The binder, an antibody Fv, covers a largely acidic surface of the lipoprotein LpqN, where strands bearing small and hydrophobic residues lie beside a charged helical stretch and several loops.

Target sequence: MQLAVAQPRVDGRFRANVVVTVQRFGPEFTLEAARAGLEQRKASLPELEELGTGEIEIEGTTWIASEYGYTQPGRPTVVQAARYAVIDRGGVAADVLEIVGSCGAESADEEIETVRAIQDSLQLTLD

Starting design: VH: EVQLQQSGAELVKPGASVKLSCTASGFKLRYYLIHWVKQRPEQGLEWIGRIYADFGAIKYDPKFQGKATITADTSSNSAYLQLSSLTSEDTAVYYCSRISFKYRAHYWGQGTLVTVSA VL: DIQMTQSPSSLSASLGGKVTITCKASQDIFSRVAWYQHKPGKGPRLLIHYSKKLHPGIPSRFSGSGSGRDYSFSISNLEPEDIATYYCLQYFRSITFGGGTKLEIK

Co-folded model of the target and the binder:
Amino acid sequence: MQLAVAQPRVDGRFRANVVVTVQRFGPEFTLEAARAGLEQRKASLPELEELGTGEIEIEGTTWIASEYGYTQPGRPTVVQAARYAVIDRGGVAADVLEIVGSCGAESADEEIETVRAIQDSLQLTLD
Amino acid sequence: EVQLQQSGAELVKPGASVKLSCTASGFKLRYYLIHWVKQRPEQGLEWIGRIYADFGAIKYDPKFQGKATITADTSSNSAYLQLSSLTSEDTAVYYCSRISFKYRAHYWGQGTLVTVSA
Amino acid sequence: DIQMTQSPSSLSASLGGKVTITCKASQDIFSRVAWYQHKPGKGPRLLIHYSKKLHPGIPSRFSGSGSGRDYSFSISNLEPEDIATYYCLQYFRSITFGGGTKLEIK
Repeated sequence: MQLAVAQPRVDGRFRANVVVTVQRFGPEFTLEAARAGLEQRKASLPELEELGTGEIEIEGTTWIASEYGYTQPGRPTVVQAARYAVIDRGGVAADVLEIVGSCGAESADEEIETVRAIQDSLQLTLD
Repeated sequence: EVQLQQSGAELVKPGASVKLSCTASGFKLRYYLIHWVKQRPEQGLEWIGRIYADFGAIKYDPKFQGKATITADTSSNSAYLQLSSLTSEDTAVYYCSRISFKYRAHYWGQGTLVTVSA
Repeated sequence: DIQMTQSPSSLSASLGGKVTITCKASQDIFSRVAWYQHKPGKGPRLLIHYSKKLHPGIPSRFSGSGSGRDYSFSISNLEPEDIATYYCLQYFRSITFGGGTKLEIK
């Protein structure tokens, strides 16, 4: 299941967005496995600049949080803030919640704070 | 207006500790890397470390591990640098800075002079 | 730990002239080099990042070049306001400053 919120398109500029993804795995899927997936995805990004990765707790749920930037050749630099949680579903499944906010670096001073505020609000309500 | 306001000058004795503050206005400090930089008299700039307060992620230059402790308080929108076991080598101006090459924005505090004198 | 060797430590030049400052990294830093201007009583001012990208608002008489381990910074058409100390900085891993170059104008 995916849900996305995006700014209106502007010519030649990266469109800021927040994407929520929920994926179901077997009950043995762990937050450590989600972290490994995040690190693999980051390792594939061109011109990666990491700002930080850590764990945060919100209402008793532990989230992996990471912020980084990357630049594809000929494209604007993109800043991403990623958040992951693994929700146990009665011992029969593990739901992975992924919240990824993205914005272009040229407008990041205002947009990234809005993106993170949306992420914070979703973390409080989706878990 | 984006600003980083640093605490006032300090005159301290060898062996003591000092805690310097850096308060942000015009932005939420927790969402940005805050760096600390040392400038000794007649010498260049040295990076001490950085904090990303949203995650509590801290990194130090190895030369400053054990000397420096970087913290932040998001409720007061402030970052702190504590220096322990002060010696004459710690006499310097200390800057806090919001540096981001990806965001193309950076801001520096005005600096805090620390003088270690017997 | 990445070292940055900046040369020269000081320069003296005439108004309207050109100066060049170099930095050599102890390993490849993939153009993650910034150049800063520092004047007494003020915080450092970013001039150039990513080896040659001019920061918004910085006059085009400032320029940078280089790759790998070897980087250069130049100021053309020197003006009195250019009296300052200049630093290179690598940001590939952590941050390391060069030793600085004091610029004087005769």

All structures and effects on binding described here are computed estimates, presumably reasonable but not measured. Binder residues are marked VH or VL, and unmarked residues belong to the target. Numbering runs sequentially along each chain, not by an antibody scheme. Each variant is built on and compared with the working design, the best so far.

Do VH Lys28Asp, VH Phe55Glu and VL Arg32Gly together reduce affinity? VH Lys28 makes a backbone hydrogen bond to Glu113, VH Phe55 lies against Gly52, Thr53, Ala65 and Ser66, and VL Arg32 grazes Glu47 and Leu48.

Prediction: Yes, they reduce it. No reliable pose emerges, so the new contacts are unknown. A more negative binder may be repelled by this acidic surface, but no single edit can be blamed.

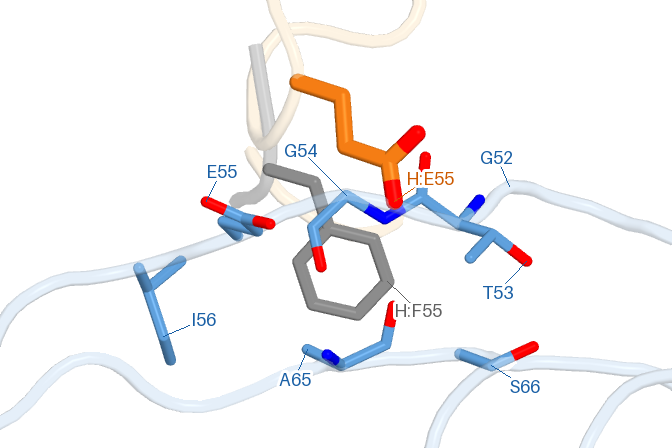
VH Phe55Glu, overlaid on the earlier pose near Gly52, Thr53 and Ala65, with the old side chain gray, the new one orange and target residues blue. Here and below, any dashes link polar atoms that lie close in one sampled model; the text follows the consensus of the predictions, so the two can differ.

If VH Tyr31Asp were made, would binding suffer? The tyrosine rests against Glu113 and Arg116 and hydrogen-bonds to Asp120 and, through its backbone, to Arg116.

Prediction: Yes, binding would suffer. The binder cannot be placed with confidence. Aspartate probably sacrifices the ring's packing while bringing negative charge near two target acids.

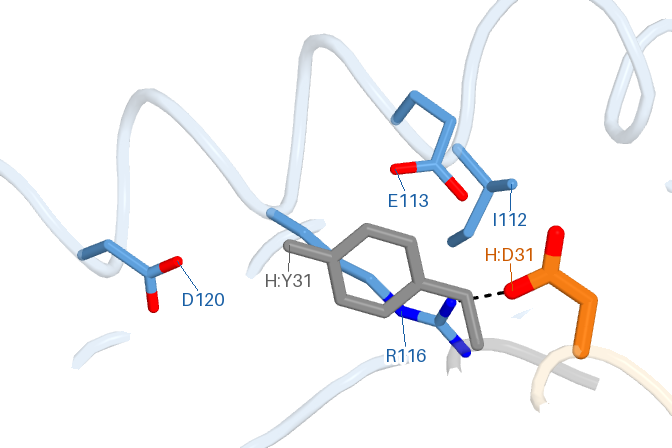
VH Tyr31Asp beside Glu113, Arg116 and Asp120.

Can VH Tyr31Gln, VH Phe55Thr and VH Lys102Gln together be regarded as beneficial? The two rings cover helix and strands respectively, while the lysine touches Glu49 and Thr77.

Prediction: No, they are detrimental. The pose is uncertain. Losing two aromatic surfaces and a positive charge is plausibly costly, though the effects cannot be separated.

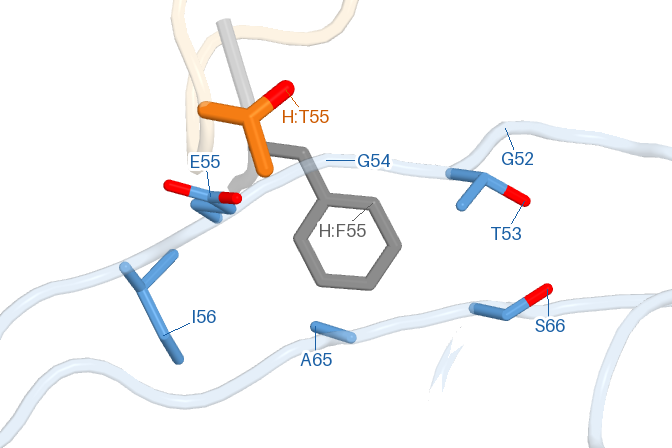
VH Phe55Thr, overlaid on the earlier pose near Gly52, Thr53 and Ala65.

Do VH Phe27Tyr, VH Asp54Gly and VL Tyr50Phe reduce affinity? VH Asp54 forms a salt bridge with Arg83, whereas VH Phe27 only brushes Glu113, as VL Tyr50 does Glu47.

Prediction: Yes, they reduce it. There is no dependable pose to inspect. Removing the salt bridge is one possible cause, but either aromatic swap could contribute.

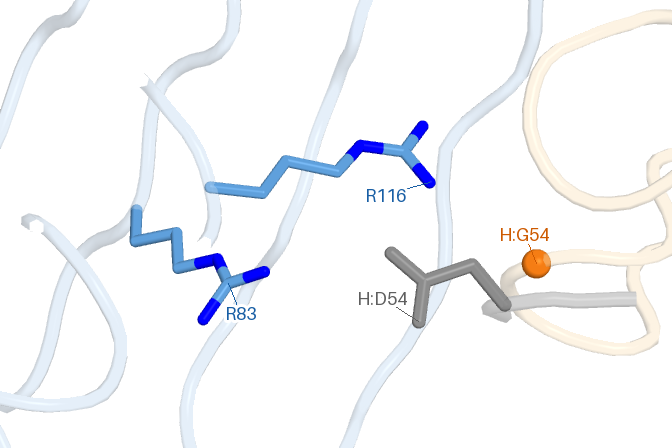
VH Asp54Gly with Arg83 and Arg116.

If VH Asp54Tyr alone replaced that partner of Arg83, would binding suffer?

Prediction: Yes, it would suffer. The binder's placement is again unclear. Neutral tyrosine cannot form a salt bridge, which suggests that charge matters here.

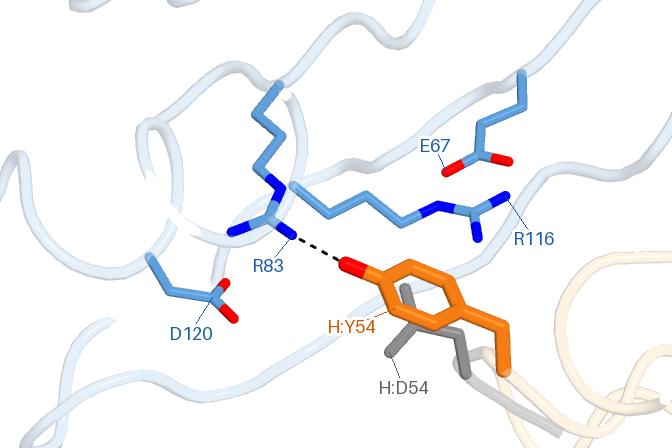
VH Asp54Tyr among Glu67, Arg83, Arg116 and Asp120.

Can VH Ala57Asp be regarded as beneficial for engaging the target? The alanine scarcely reaches Thr53.

Prediction: Yes, it is highly beneficial, and it enters the working design. The aspartate hydrogen-bonds to the backbone of Thr53, probably anchoring CDR-H2 to the strand. VH Tyr52 gains contact with Leu51, VH Phe55 with Glu67, and VH Lys102 forms a salt bridge with Glu47. VH Asp54 loses its bridge to Arg83.

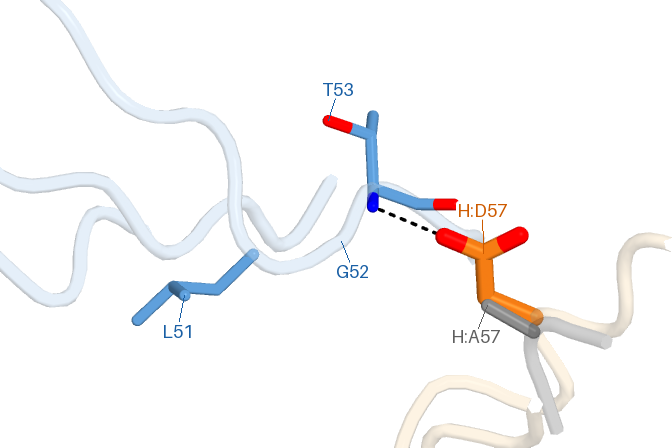
VH Ala57Asp beside Leu51, Gly52 and Thr53.

On this new background, does VH Asp54Tyr reduce affinity? The aspartate now pairs with Arg116.

Prediction: Yes, it reduces it. Tyrosine hydrogen-bonds to Arg83 and leans on Arg116, but these contacts apparently cannot replace a charge pair. VH Lys28 and VH Tyr32 also lose their hydrogen bonds to Glu113.

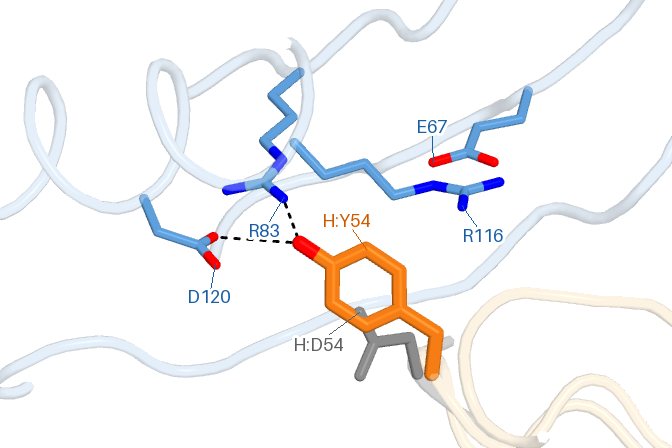
VH Asp54Tyr with Glu67, Arg83, Arg116 and Asp120.

If VH Tyr32Arg were made, would binding suffer? This CDR-H1 tyrosine touches Ile112 and hydrogen-bonds to Glu113.

Prediction: No, binding would actually improve, and the edit is kept. Arginine forms salt bridges with Asp109 and Glu113 and hydrogen-bonds to the Asp109 backbone. VH Tyr103 and VH Ala105 also settle against Asp109. A long, positive side chain seems well matched to this acidic helix face.

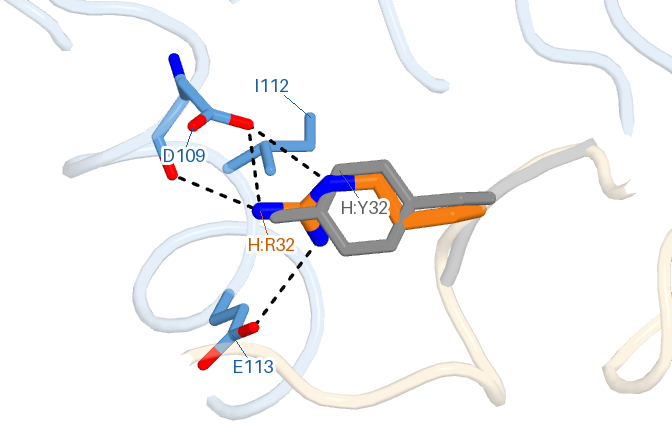
VH Tyr32Arg facing Asp109, Ile112 and Glu113.

Can VH Arg32Phe, which replaces that partner of Asp109 and Glu113, be regarded as beneficial?

Prediction: No, it is detrimental. Phenylalanine contacts Ile112 but makes none of the arginine's polar bonds. With both aromatic residues trailing arginine, charge pairing appears more valuable here than ring packing.

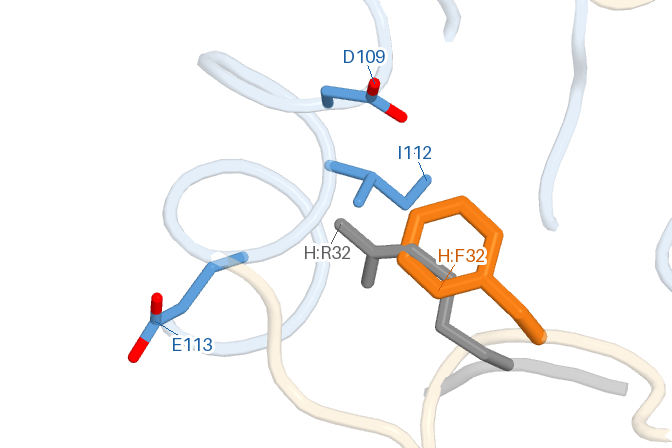
VH Arg32Phe facing Asp109, Ile112 and Glu113.

Do VH Lys28Thr, VH Phe55Leu and VH Tyr103Leu reduce affinity? The lysine contacts Glu113, and the phenylalanine spans the strands and Arg116. The tyrosine touches Leu51, Val79, Ala108 and Asp109 and hydrogen-bonds to Glu67.

Prediction: Yes, they reduce it. VH Thr28 still bonds to Glu113 and VH Leu55 stays on the strands, but VH Leu103 retains only Val79. Thinner packing there may contribute, although no variant isolates that edit.

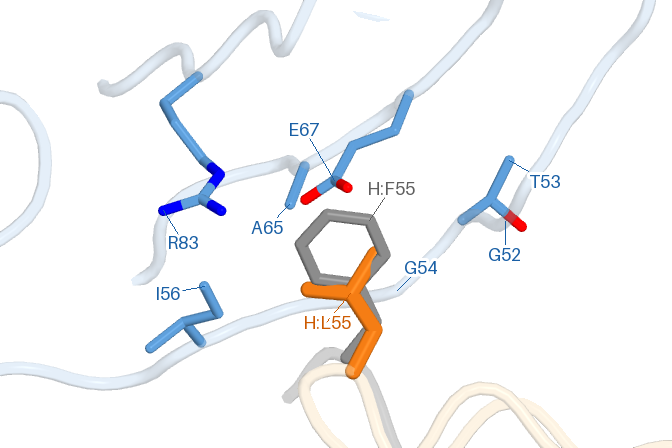
VH Phe55Leu near Gly52, Thr53, Ile56, Ala65 and Glu67.

If VH Tyr31Asp were made now, would binding suffer? In the working design, the ring lies against Glu113 and Arg116.

Prediction: Yes, binding would suffer greatly. Aspartate keeps only the Arg116 contact, and Glu113 loses its hydrogen bond with VH Lys28 and its salt bridge with VH Arg32. An acid seems poorly tolerated beside Glu113 on either background.

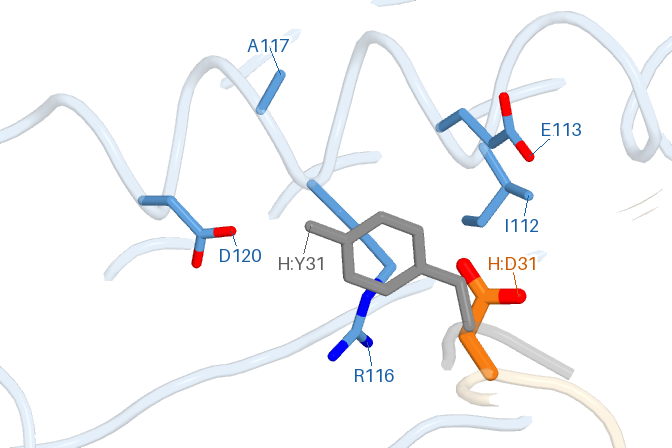
VH Tyr31Asp with Ile112, Glu113, Arg116 and Asp120.

Can VH Lys102Arg be regarded as beneficial? This CDR-H3 lysine touches Glu47, Glu49, Gly69, Tyr70 and Thr77, and its bonds include a salt bridge with Glu47 and a hydrogen bond to Thr71.

Prediction: No, it is strongly detrimental. Arginine stays against Glu47, Glu49 and Thr77 but loses the salt bridge and the contacts with Gly69, Tyr70 and Thr71. Since the charge is unchanged, its broader tip probably fits poorly.

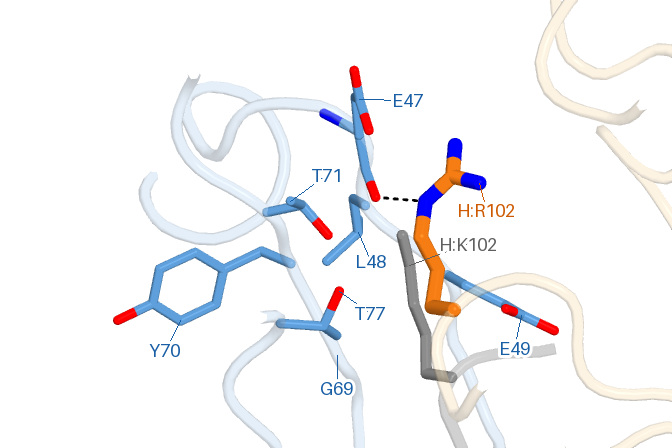
VH Lys102Arg among Glu47, Glu49, Gly69, Tyr70, Thr71 and Thr77.

Do VH Phe55Tyr, VH Lys102Ala and VL Arg32Tyr reduce affinity? The phenylalanine covers the strands and Arg116, the lysine holds the network just described, and the arginine hydrogen-bonds to the Leu48 backbone.

Prediction: No, they raise it, and all three are carried forward. VH Tyr55 keeps the ring's contacts and adds a hydrogen bond to Arg116. VL Tyr32 preserves the Leu48 bond while packing against Glu47 and Leu48. VH Ala102 retains only a backbone hydrogen bond to Glu49, and VH Arg32 loses its bridge to Glu113. The gains apparently outweigh the losses, but the credit belongs to the set.

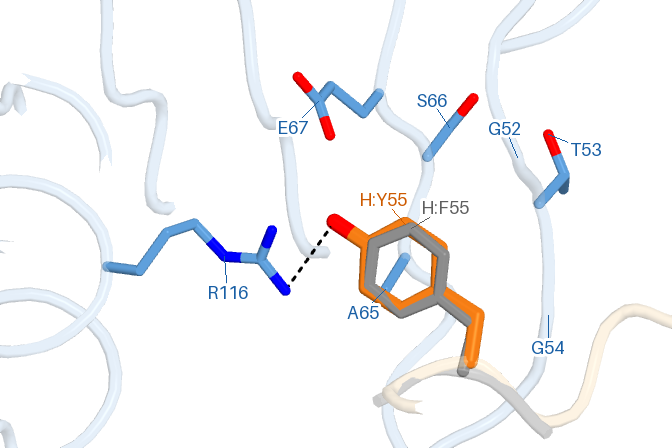
VH Phe55Tyr near Gly52, Thr53, Ala65, Glu67 and Arg116.

If VH Tyr55Arg were made, would binding suffer? The tyrosine lies across the strands and bonds to Arg116.

Prediction: Yes, it would suffer severely. The binder adopts a different pose, in which the arginine finds no stable contact. The patch probably favors a flat ring, and Arg116 may repel another positive charge.

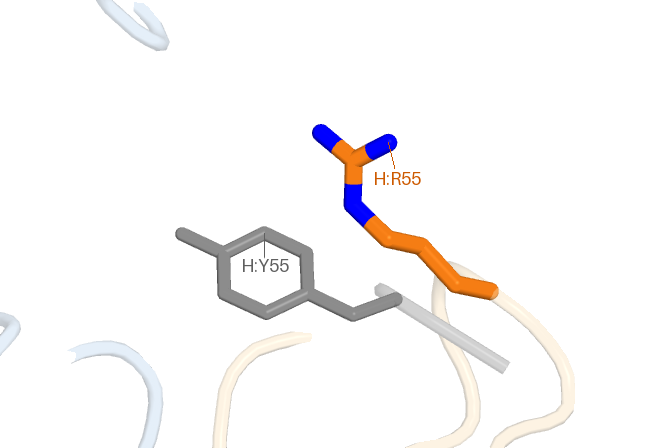
VH Tyr55Arg, with the earlier binder overlaid on the variant's pose.

Can VH Asp57Asn be regarded as beneficial? The aspartate touches Thr53 and hydrogen-bonds to its backbone.

Prediction: No, it is strongly detrimental. No trustworthy pose remains, so contacts cannot explain the drop. Asparagine is similar in size but neutral, and since alanine also does far worse than aspartate, the carboxylate itself probably matters.

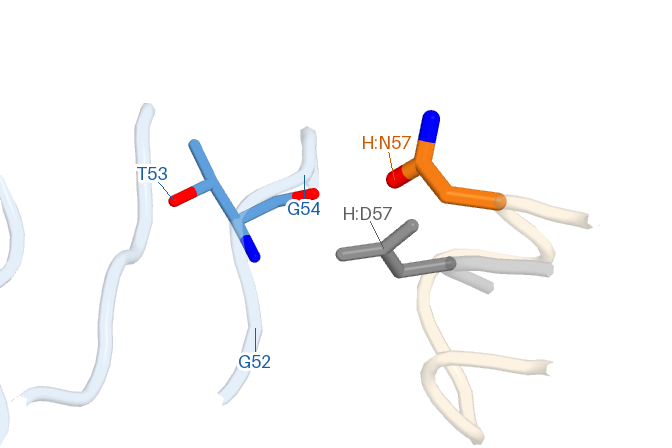
VH Asp57Asn, overlaid on the earlier pose near Gly52, Thr53 and Gly54.

The best design overall carries VH Tyr32Arg, VH Phe55Tyr, VH Ala57Asp, VH Lys102Ala and VL Arg32Tyr. Its modelled interface is confident, and it is predicted to bind far better than the start.

Final design: VH: EVQLQQSGAELVKPGASVKLSCTASGFKLRYRLIHWVKQRPEQGLEWIGRIYADYGDIKYDPKFQGKATITADTSSNSAYLQLSSLTSEDTAVYYCSRISFAYRAHYWGQGTLVTVSA VL: DIQMTQSPSSLSASLGGKVTITCKASQDIFSYVAWYQHKPGKGPRLLIHYSKKLHPGIPSRFSGSGSGRDYSFSISNLEPEDIATYYCLQYFRSITFGGGTKLEIK

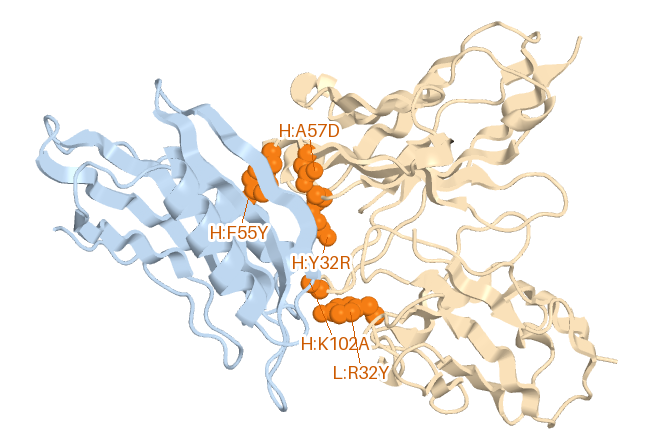
The final complex, with the target pale blue, the binder pale orange and side chains that differ from the start as orange spheres.

Along the strands, the predictions favor aspartate at VH 57 for the Thr53 backbone and an aromatic ring at VH 55 over Gly52 and Ala65. Along the helix, they favor tyrosine at VH 31 against Glu113 and Arg116, arginine at VH 32 for Asp109, and aspartate at VH 54 for Arg116. Alanine at VH 102 and tyrosine at VL 32 are supported only in combination with VH Tyr55.

Other modelled contacts are not tested individually: VH Tyr52 and VH Tyr103 both engage Leu51 and Glu67, VH Arg98 pairs with Asp109, and VL Lys53 pairs with Glu47.

The predictions disfavor aspartate at VH 31, phenylalanine at VH 32, arginine at VH 55 or VH 102, and removing the acid at VH 54 or VH 57. Although the surface is acidic overall, they favor matching charge and shape site by site over simply adding positive charge.